# A nanobody against a Comamonadaceae response regulator

The starting design was a 120-residue nanobody that sat against a helical face of a Comamonadaceae response regulator and its neighboring loops. Structures and binding effects here were all computed, not measured.

Target sequence: SGERPYRILVVEDSFLVVTLLEEIFEGLGWLFVGPATRVVDALDLARTGDFDAALLDVNLNGEMSWEVARVLAERGVPFVFSTGYNMKTVLPADLSGTAVISKPFRISDVADKIRETIAIRRAGK

Starting nanobody: EVQLVESGGGLVQPGGSLRLSCTTSTSIFRIFAMGWYRQAPGKQRELVASILNTGRTKYADSMKGRFTISRDNARNTVFLEMNNLTTEDTAVYYCNALLIGEGGEVAEYWGQGTQVTVSS

In silico complex, binder last:
Amino acid sequence: SGERPYRILVVEDSFLVVTLLEEIFEGLGWLFVGPATRVVDALDLARTGDFDAALLDVNLNGEMSWEVARVLAERGVPFVFSTGYNMKTVLPADLSGTAVISKPFRISDVADKIRETIAIRRAGK
Amino acid sequence: EVQLVESGGGLVQPGGSLRLSCTTSTSIFRIFAMGWYRQAPGKQRELVASILNTGRTKYADSMKGRFTISRDNARNTVFLEMNNLTTEDTAVYYCNALLIGEGGEVAEYWGQGTQVTVSS
Repeated sequence: SGERPYRILVVEDSFLVVTLLEEIFEGLGWLFVGPATRVVDALDLARTGDFDAALLDVNLNGEMSWEVARVLAERGVPFVFSTGYNMKTVLPADLSGTAVISKPFRISDVADKIRETIAIRRAGK
Repeated sequence: EVQLVESGGGLVQPGGSLRLSCTTSTSIFRIFAMGWYRQAPGKQRELVASILNTGRTKYADSMKGRFTISRDNARNTVFLEMNNLTTEDTAVYYCNALLIGEGGEVAEYWGQGTQVTVSS
């Protein structure tokens, strides 16, 4: 229904960025799932967690989040990458079409990109 | 460009105290949040404490009330008071800040770090 707020998995290793995202989601009425700051923890959540979409930092303290993204793709869960670098030179070929928020990012872009990615996924059913 | 300068590190005996400072080149009311991380040799960097522009604070569980983060807006400075130090607190301590610009652009900045050594 339109009454259940979105549940968003956040995979991000910067505590200050996590704190900002929590405030953004609170203002939107969205539920914050996580954060997962390491790939192993993110994989656990990605495999079994209950959420509508995910926001994935590409680089988690030197670990790449590619396998997390692949698990989400297999489950049909929409996701957006967050990165400070040119995604085309960084992303594996099988993930090259993924929506991206570049760092430094705009606050308005976070919510908009997540909504857009959810909408695209639902329209393609 | 935002610069963060840490000071106050040094050598202290176990059970002692230190006060770290982080001074920013911009007004801290323009900064959404500041925090302290630490990294010991051979270990991953870990959060110590953070403070929002509103004054709201958060601490890593491992600090167990021994550390206090605070701010002085007039001096664009954030402090970390560290009490009852043990050798396990030996690390380089880094200040970081998250700035939100007028267009809603979010950027994170890091200091160079200050060494804290707890040794008898």

Numbering runs sequentially along each chain, with no antibody scheme. Binder L47, S50 and K58 packed on target F15, while A33, N96 and L98 met target L16. In CDR1, F32 lay across target T19, L20 and E23. In CDR3, G104 and V106 formed backbone hydrogen bonds with target I107 and F105, and E108 hydrogen-bonded to target S14.

Each round altered the incumbent, the best design up to that point.

## L98->M and G104->S

The first round tried L98->M with G104->S, and predicted binding dropped sharply. Binder L98 had packed on target L16, V17 and L20, and G104 had bonded backbone to backbone with target I107. The variant could not be placed reliably, and neither CDR3 substitution could be blamed alone.

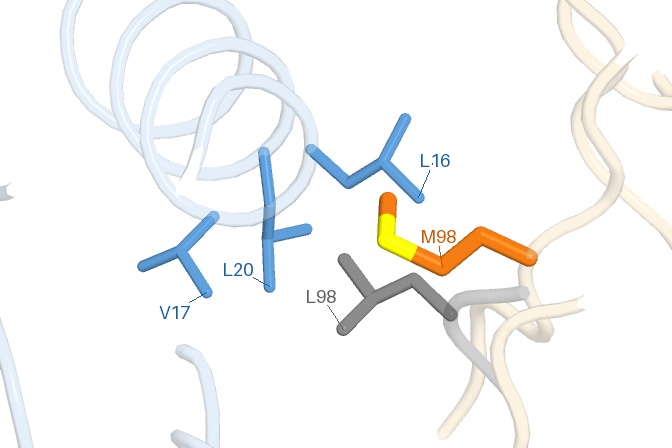
L98->M beside target L16, V17 and L20, with the old side chain gray, the new one orange and target residues blue. Each close-up shows one of several predicted models, with close polar atoms joined by dashes; a bond that most other predictions lack is treated as absent in the text.

## I100->P and E108->Q

CDR3 was changed by I100->P and E108->Q, and a large predicted impairment followed. I100 had covered target L20 and I107, and E108 had bonded to target S14. No trustworthy pose emerged. Proline may have distorted the loop, or the lost charge may have mattered.

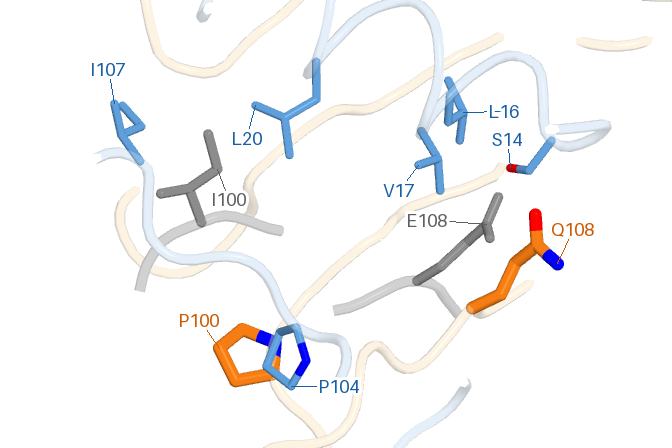
I100->P and E108->Q near target S14, L20 and I107.

## F32->Y

Against the incumbent, F32->Y likely tied on predicted binding. Tyrosine kept the ring's packing on target T19, L20 and E23 and added a hydrogen bond to E23, perhaps worth little in competition with water. The starting design stayed.

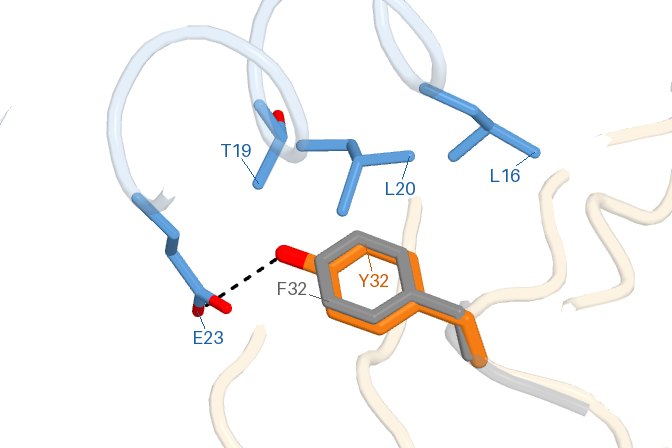
F32->Y beside target T19, L20 and E23.

## N96->D

With N96->D, modelled binding rose, and the variant became the incumbent. Both side chains packed on target L16 from the base of CDR3. Binder Q44 lost its hydrogen bond to target R38, and I100 slipped off target L20. The contacts did not explain the gain.

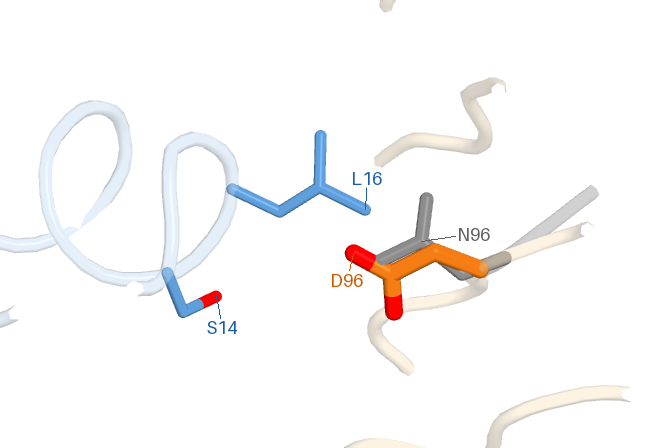
N96->D near target S14 and L16.

## S50->R

Changing CDR2 by S50->R had no net effect on computed binding. Serine had touched target F15, whereas arginine reached target L16 and binder Y37 picked up F15. Packing shifted without the new charge finding a partner, and serine was retained.

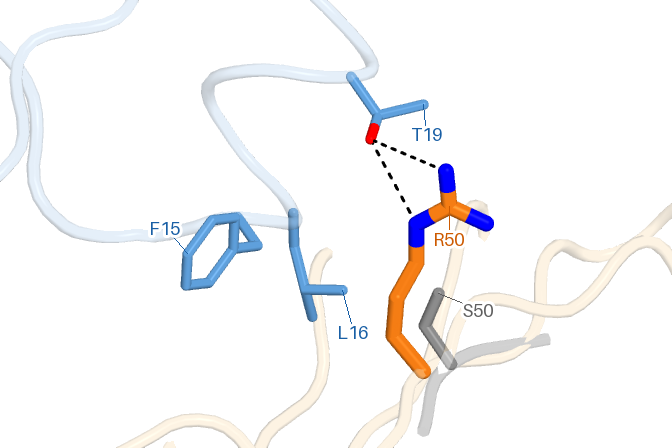
S50->R beside target F15, L16 and T19.

## D96->L

Against the incumbent, D96->L lost heavily on predicted binding. Leucine packed on target L16 just as aspartate had, so contacts gave no reason. Since asparagine and aspartate both did better, the site seemed to prefer a small polar residue despite its hydrophobic neighbor.

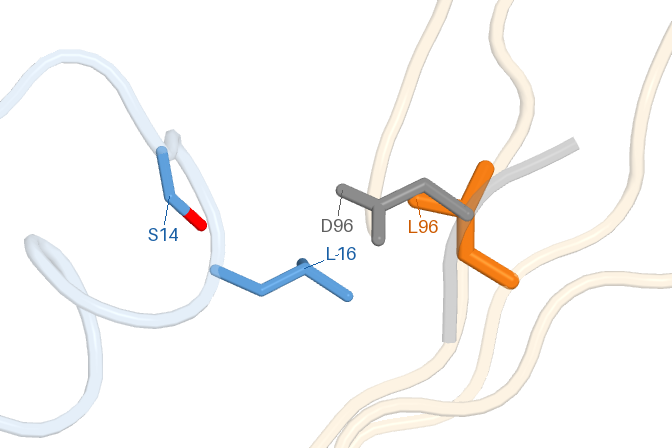
D96->L near target S14 and L16.

## G104->F

When G104->F was tried, modelled binding fell steeply. Glycine had made a backbone hydrogen bond with target I107, and the variant had no dependable pose. A bulky ring may have been hard to accommodate in this stretch of CDR3.

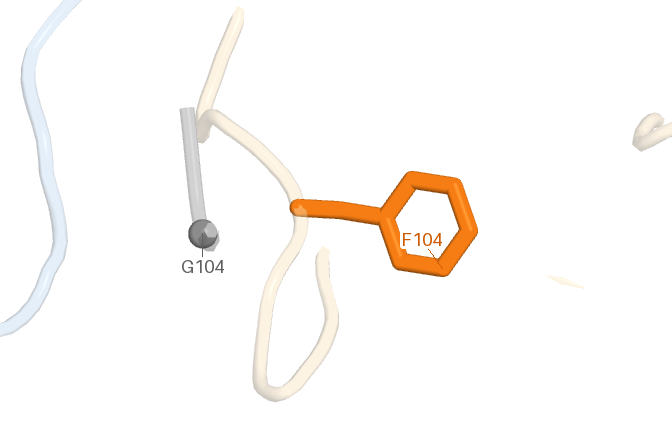
G104->F laid onto the earlier design's pose, with no target residue close enough to draw.

## F32->D, G103->L and V106->T

The binder received F32->D, G103->L and V106->T, and predicted binding was severely impaired. Aspartate only grazed target L20, where the ring had spanned T19, L20 and E23. L103 kept the backbone bond to target R106. T106 gained a hydrogen bond to target F105 but gave up packing on it and on L20. Lost hydrophobic coverage at both sites plausibly outweighed the new polar contacts.

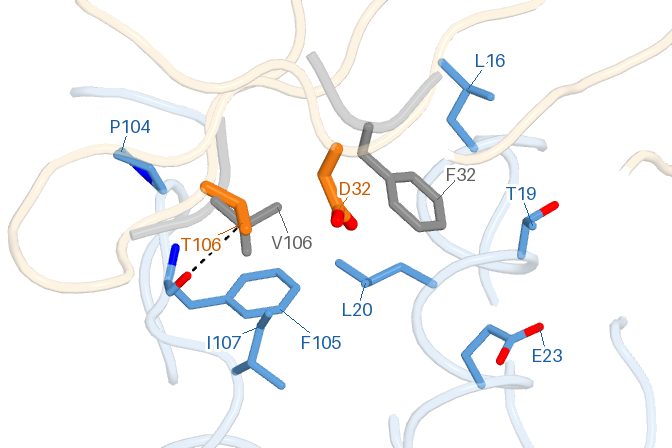
F32->D and V106->T near target L20, E23, F105 and I107.

## D96->M, E102->W and E108->V

Together, D96->M, E102->W and E108->V fell far behind the incumbent in predicted binding, with no reliable pose. In CDR3, D96 had touched target L16, E108 had bonded to target S14 and Y85, and E102 had lacked a steady partner. The D96->L result made position 96 one suspect.

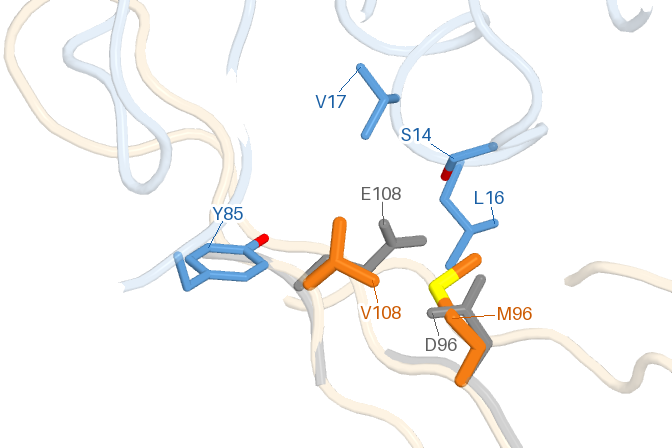
D96->M and E108->V laid onto the earlier design's pose, near target S14, L16 and Y85.

## S50->Y and A107->Y

This round tried S50->Y with A107->Y, and modelled binding rose. Where serine had met only target F15, Y50 covered F15, L16 and T19 and hydrogen-bonded to T19. In CDR3, Y107 packed on target P104, which alanine had merely brushed. Binder Y37 replaced K58 against F15. Either ring could have helped by filling space, and both were carried forward.

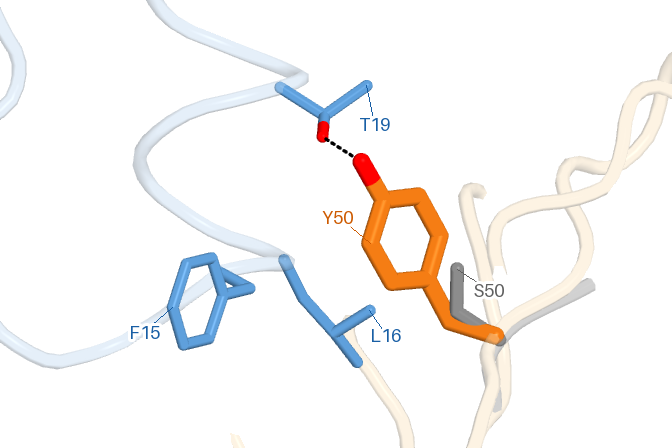
S50->Y beside target F15, L16 and T19.

## V106->D and E108->F

CDR3 took V106->D and E108->F, and the result was a major predicted impairment with no credible pose. V106 had packed among target L20, F105 and I107, a nonpolar setting probably hostile to a carboxylate. Phenylalanine also could not supply E108's side-chain bond to target S14.

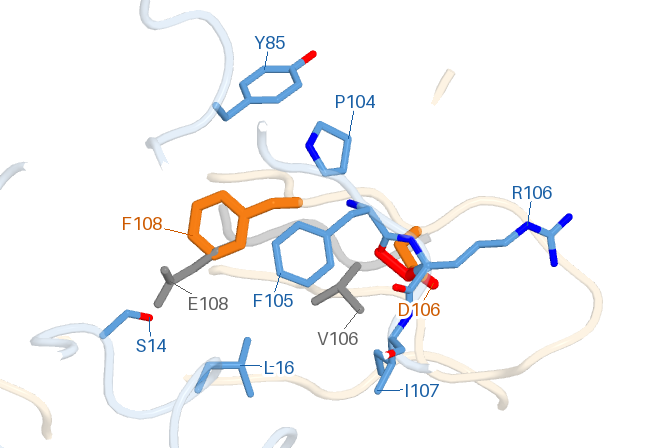
V106->D and E108->F near target S14, Y85, F105 and I107.

## F32->Y, L52->T and E102->R

The combination of F32->Y, L52->T and E102->R won on predicted binding and became the incumbent. Y32 kept its packing and hydrogen-bonded to target E23 and the T19 backbone. In CDR2, T52 largely withdrew from target T19, and binder R56 replaced Y50 as a hydrogen-bond partner there. Position 102 still made no steady contact, and binder E105 lost its salt bridge to target R106. F32->Y alone had tied earlier, so credit remained with the set.

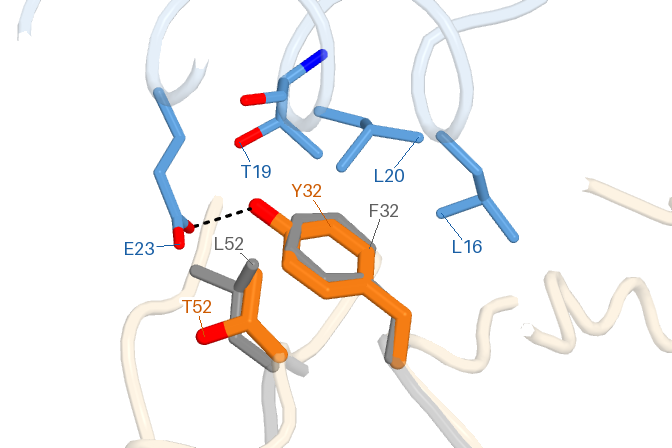
F32->Y and L52->T near target T19, L20 and E23.

## E108->L

With E108->L, computed binding dropped. Leucine packed on target S14 but could not hydrogen-bond to it as glutamate had. A new salt bridge from binder R45 to target D13 did not compensate, suggesting that S14 needed a polar partner.

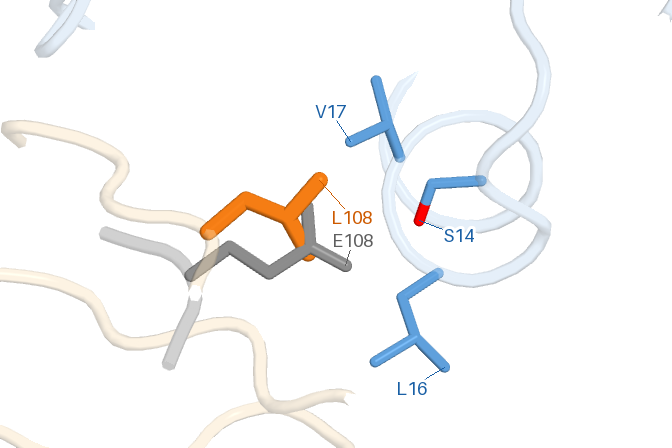
E108->L beside target S14, L16 and V17.

## Y32->N

CDR1 was changed by Y32->N, which greatly impaired predicted binding. Asparagine held none of tyrosine's contacts with target T19, L20 and E23. Binder R56 and L98 also lost their holds on target T19 and L20, respectively. The short amide was apparently too small to cover this helix.

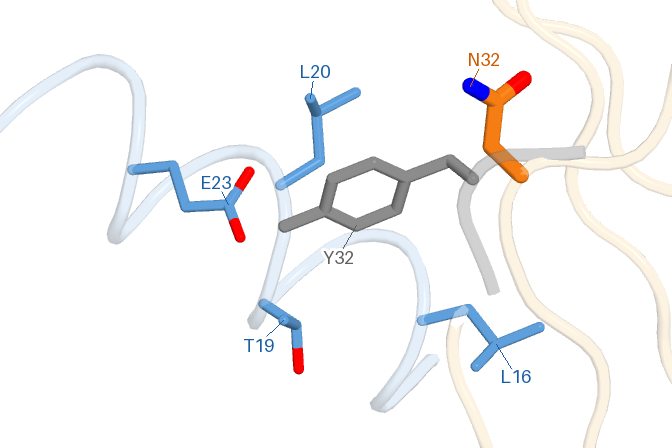
Y32->N near target T19, L20 and E23.

## A33->L and E105->D

Against the incumbent, A33->L with E105->D lost badly on modelled binding. L33 reached target T19 as well as L16, and D105 turned a glancing contact with target R106 into a salt bridge. However, binder Y32 lost packing on target T19 and E23, and Y50 on F15. Leucine may have crowded both rings, though it was not tested alone.

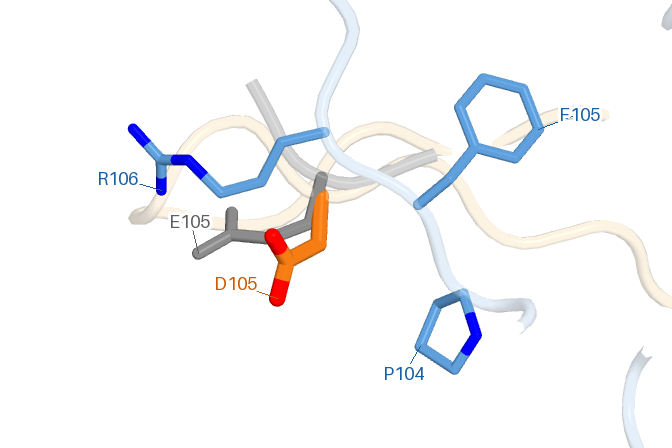
E105->D near target P104, F105 and R106.

## Y32->F, Y50->K and L98->I

When Y32->F, Y50->K and L98->I were tried together, predicted binding plunged and the pose became uncertain. The original residues had jointly covered the target helix from F15 to E23. Phenylalanine had been tolerated earlier, so suspicion fell more on the lost ring at 50 or the altered branching at 98.

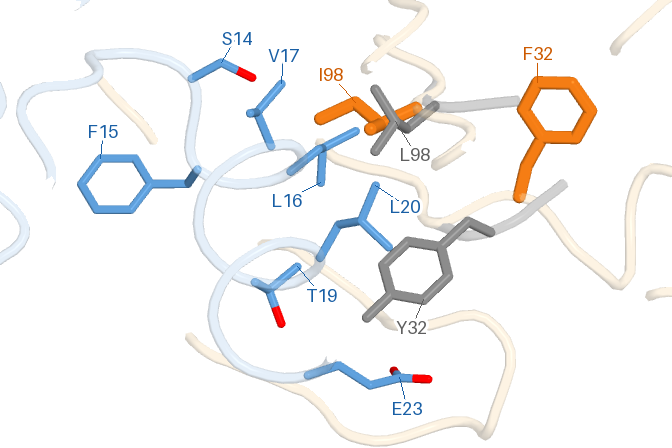
Y32->F and L98->I laid onto the earlier design's pose, near target L16, V17, L20 and E23.

## Y107->H

Changing CDR3 by Y107->H made no net difference to predicted binding. Histidine packed on target P104 as tyrosine had, and binder E105 regained its salt bridge to target R106. Either ring seemed adequate, and tyrosine stayed.

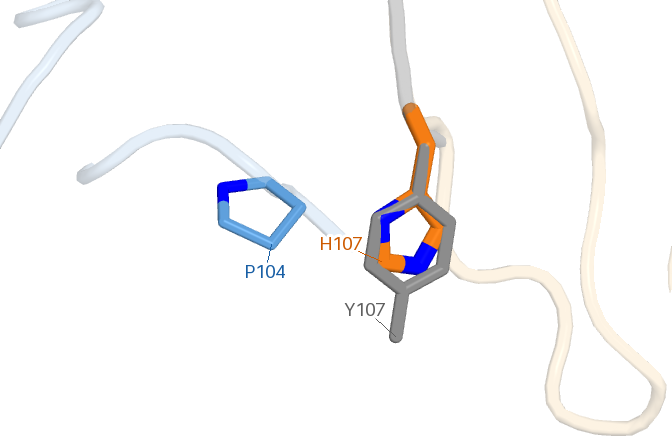
Y107->H beside target P104.

## Y32->R, A33->Y and G104->K

Against the incumbent, Y32->R, A33->Y and G104->K lost on computed binding. R32 traded packing for a salt bridge with target E23. Y33 spread from target L16 onto T19 and L20 and bonded to E23, perhaps partly replacing the lost ring. K104 kept the backbone bond with target I107, so that contact did not require glycine.

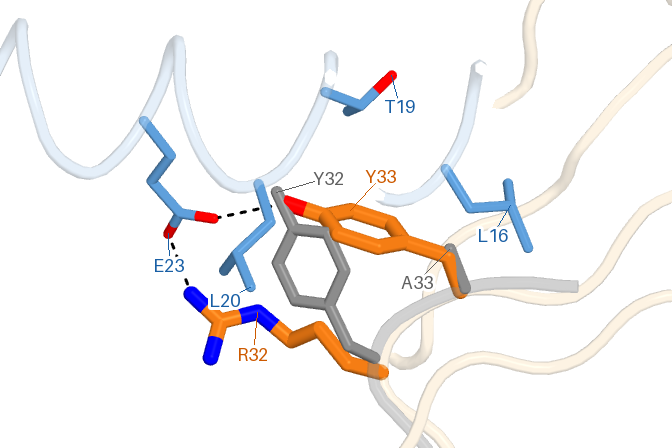
Y32->R and A33->Y near target L16, T19, L20 and E23.

## The resulting design and what the target favors

The best design carried F32->Y, S50->Y, L52->T, N96->D, E102->R and A107->Y. It had a confidently modelled interface and far better predicted binding than the start.

Final nanobody: EVQLVESGGGLVQPGGSLRLSCTTSTSIFRIYAMGWYRQAPGKQRELVAYITNTGRTKYADSMKGRFTISRDNARNTVFLEMNNLTTEDTAVYYCDALLIGRGGEVYEYWGQGTQVTVSS

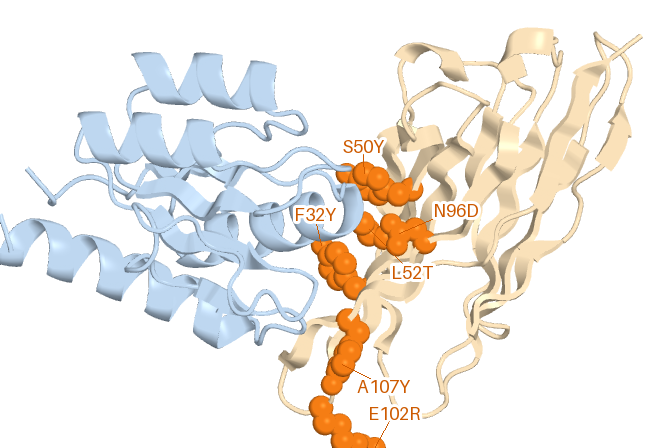
The whole final complex, with the target pale blue, the binder pale orange and side chains that differ from the start as orange spheres.

The predictions favored broad, largely nonpolar coverage of the target helix bearing F15, L16, T19 and L20. Binder position 32 did best with an aromatic ring, 96 with aspartate, and 108 with glutamate facing target S14. Tyrosine at 50 and a ring at 107 were favored as a pair. Alanine at 33, leucine at 98, isoleucine at 100 and valine at 106 looked worth keeping, although each was only replaced in combinations. So did the CDR3 backbone bonds along target F105, R106 and I107.

The predictions argued against a short polar residue at 32, leucine at 96 or 108, and phenylalanine at 104, and more tentatively against polar residues at 106. They did not favor giving up packing on the helix in exchange for a salt bridge.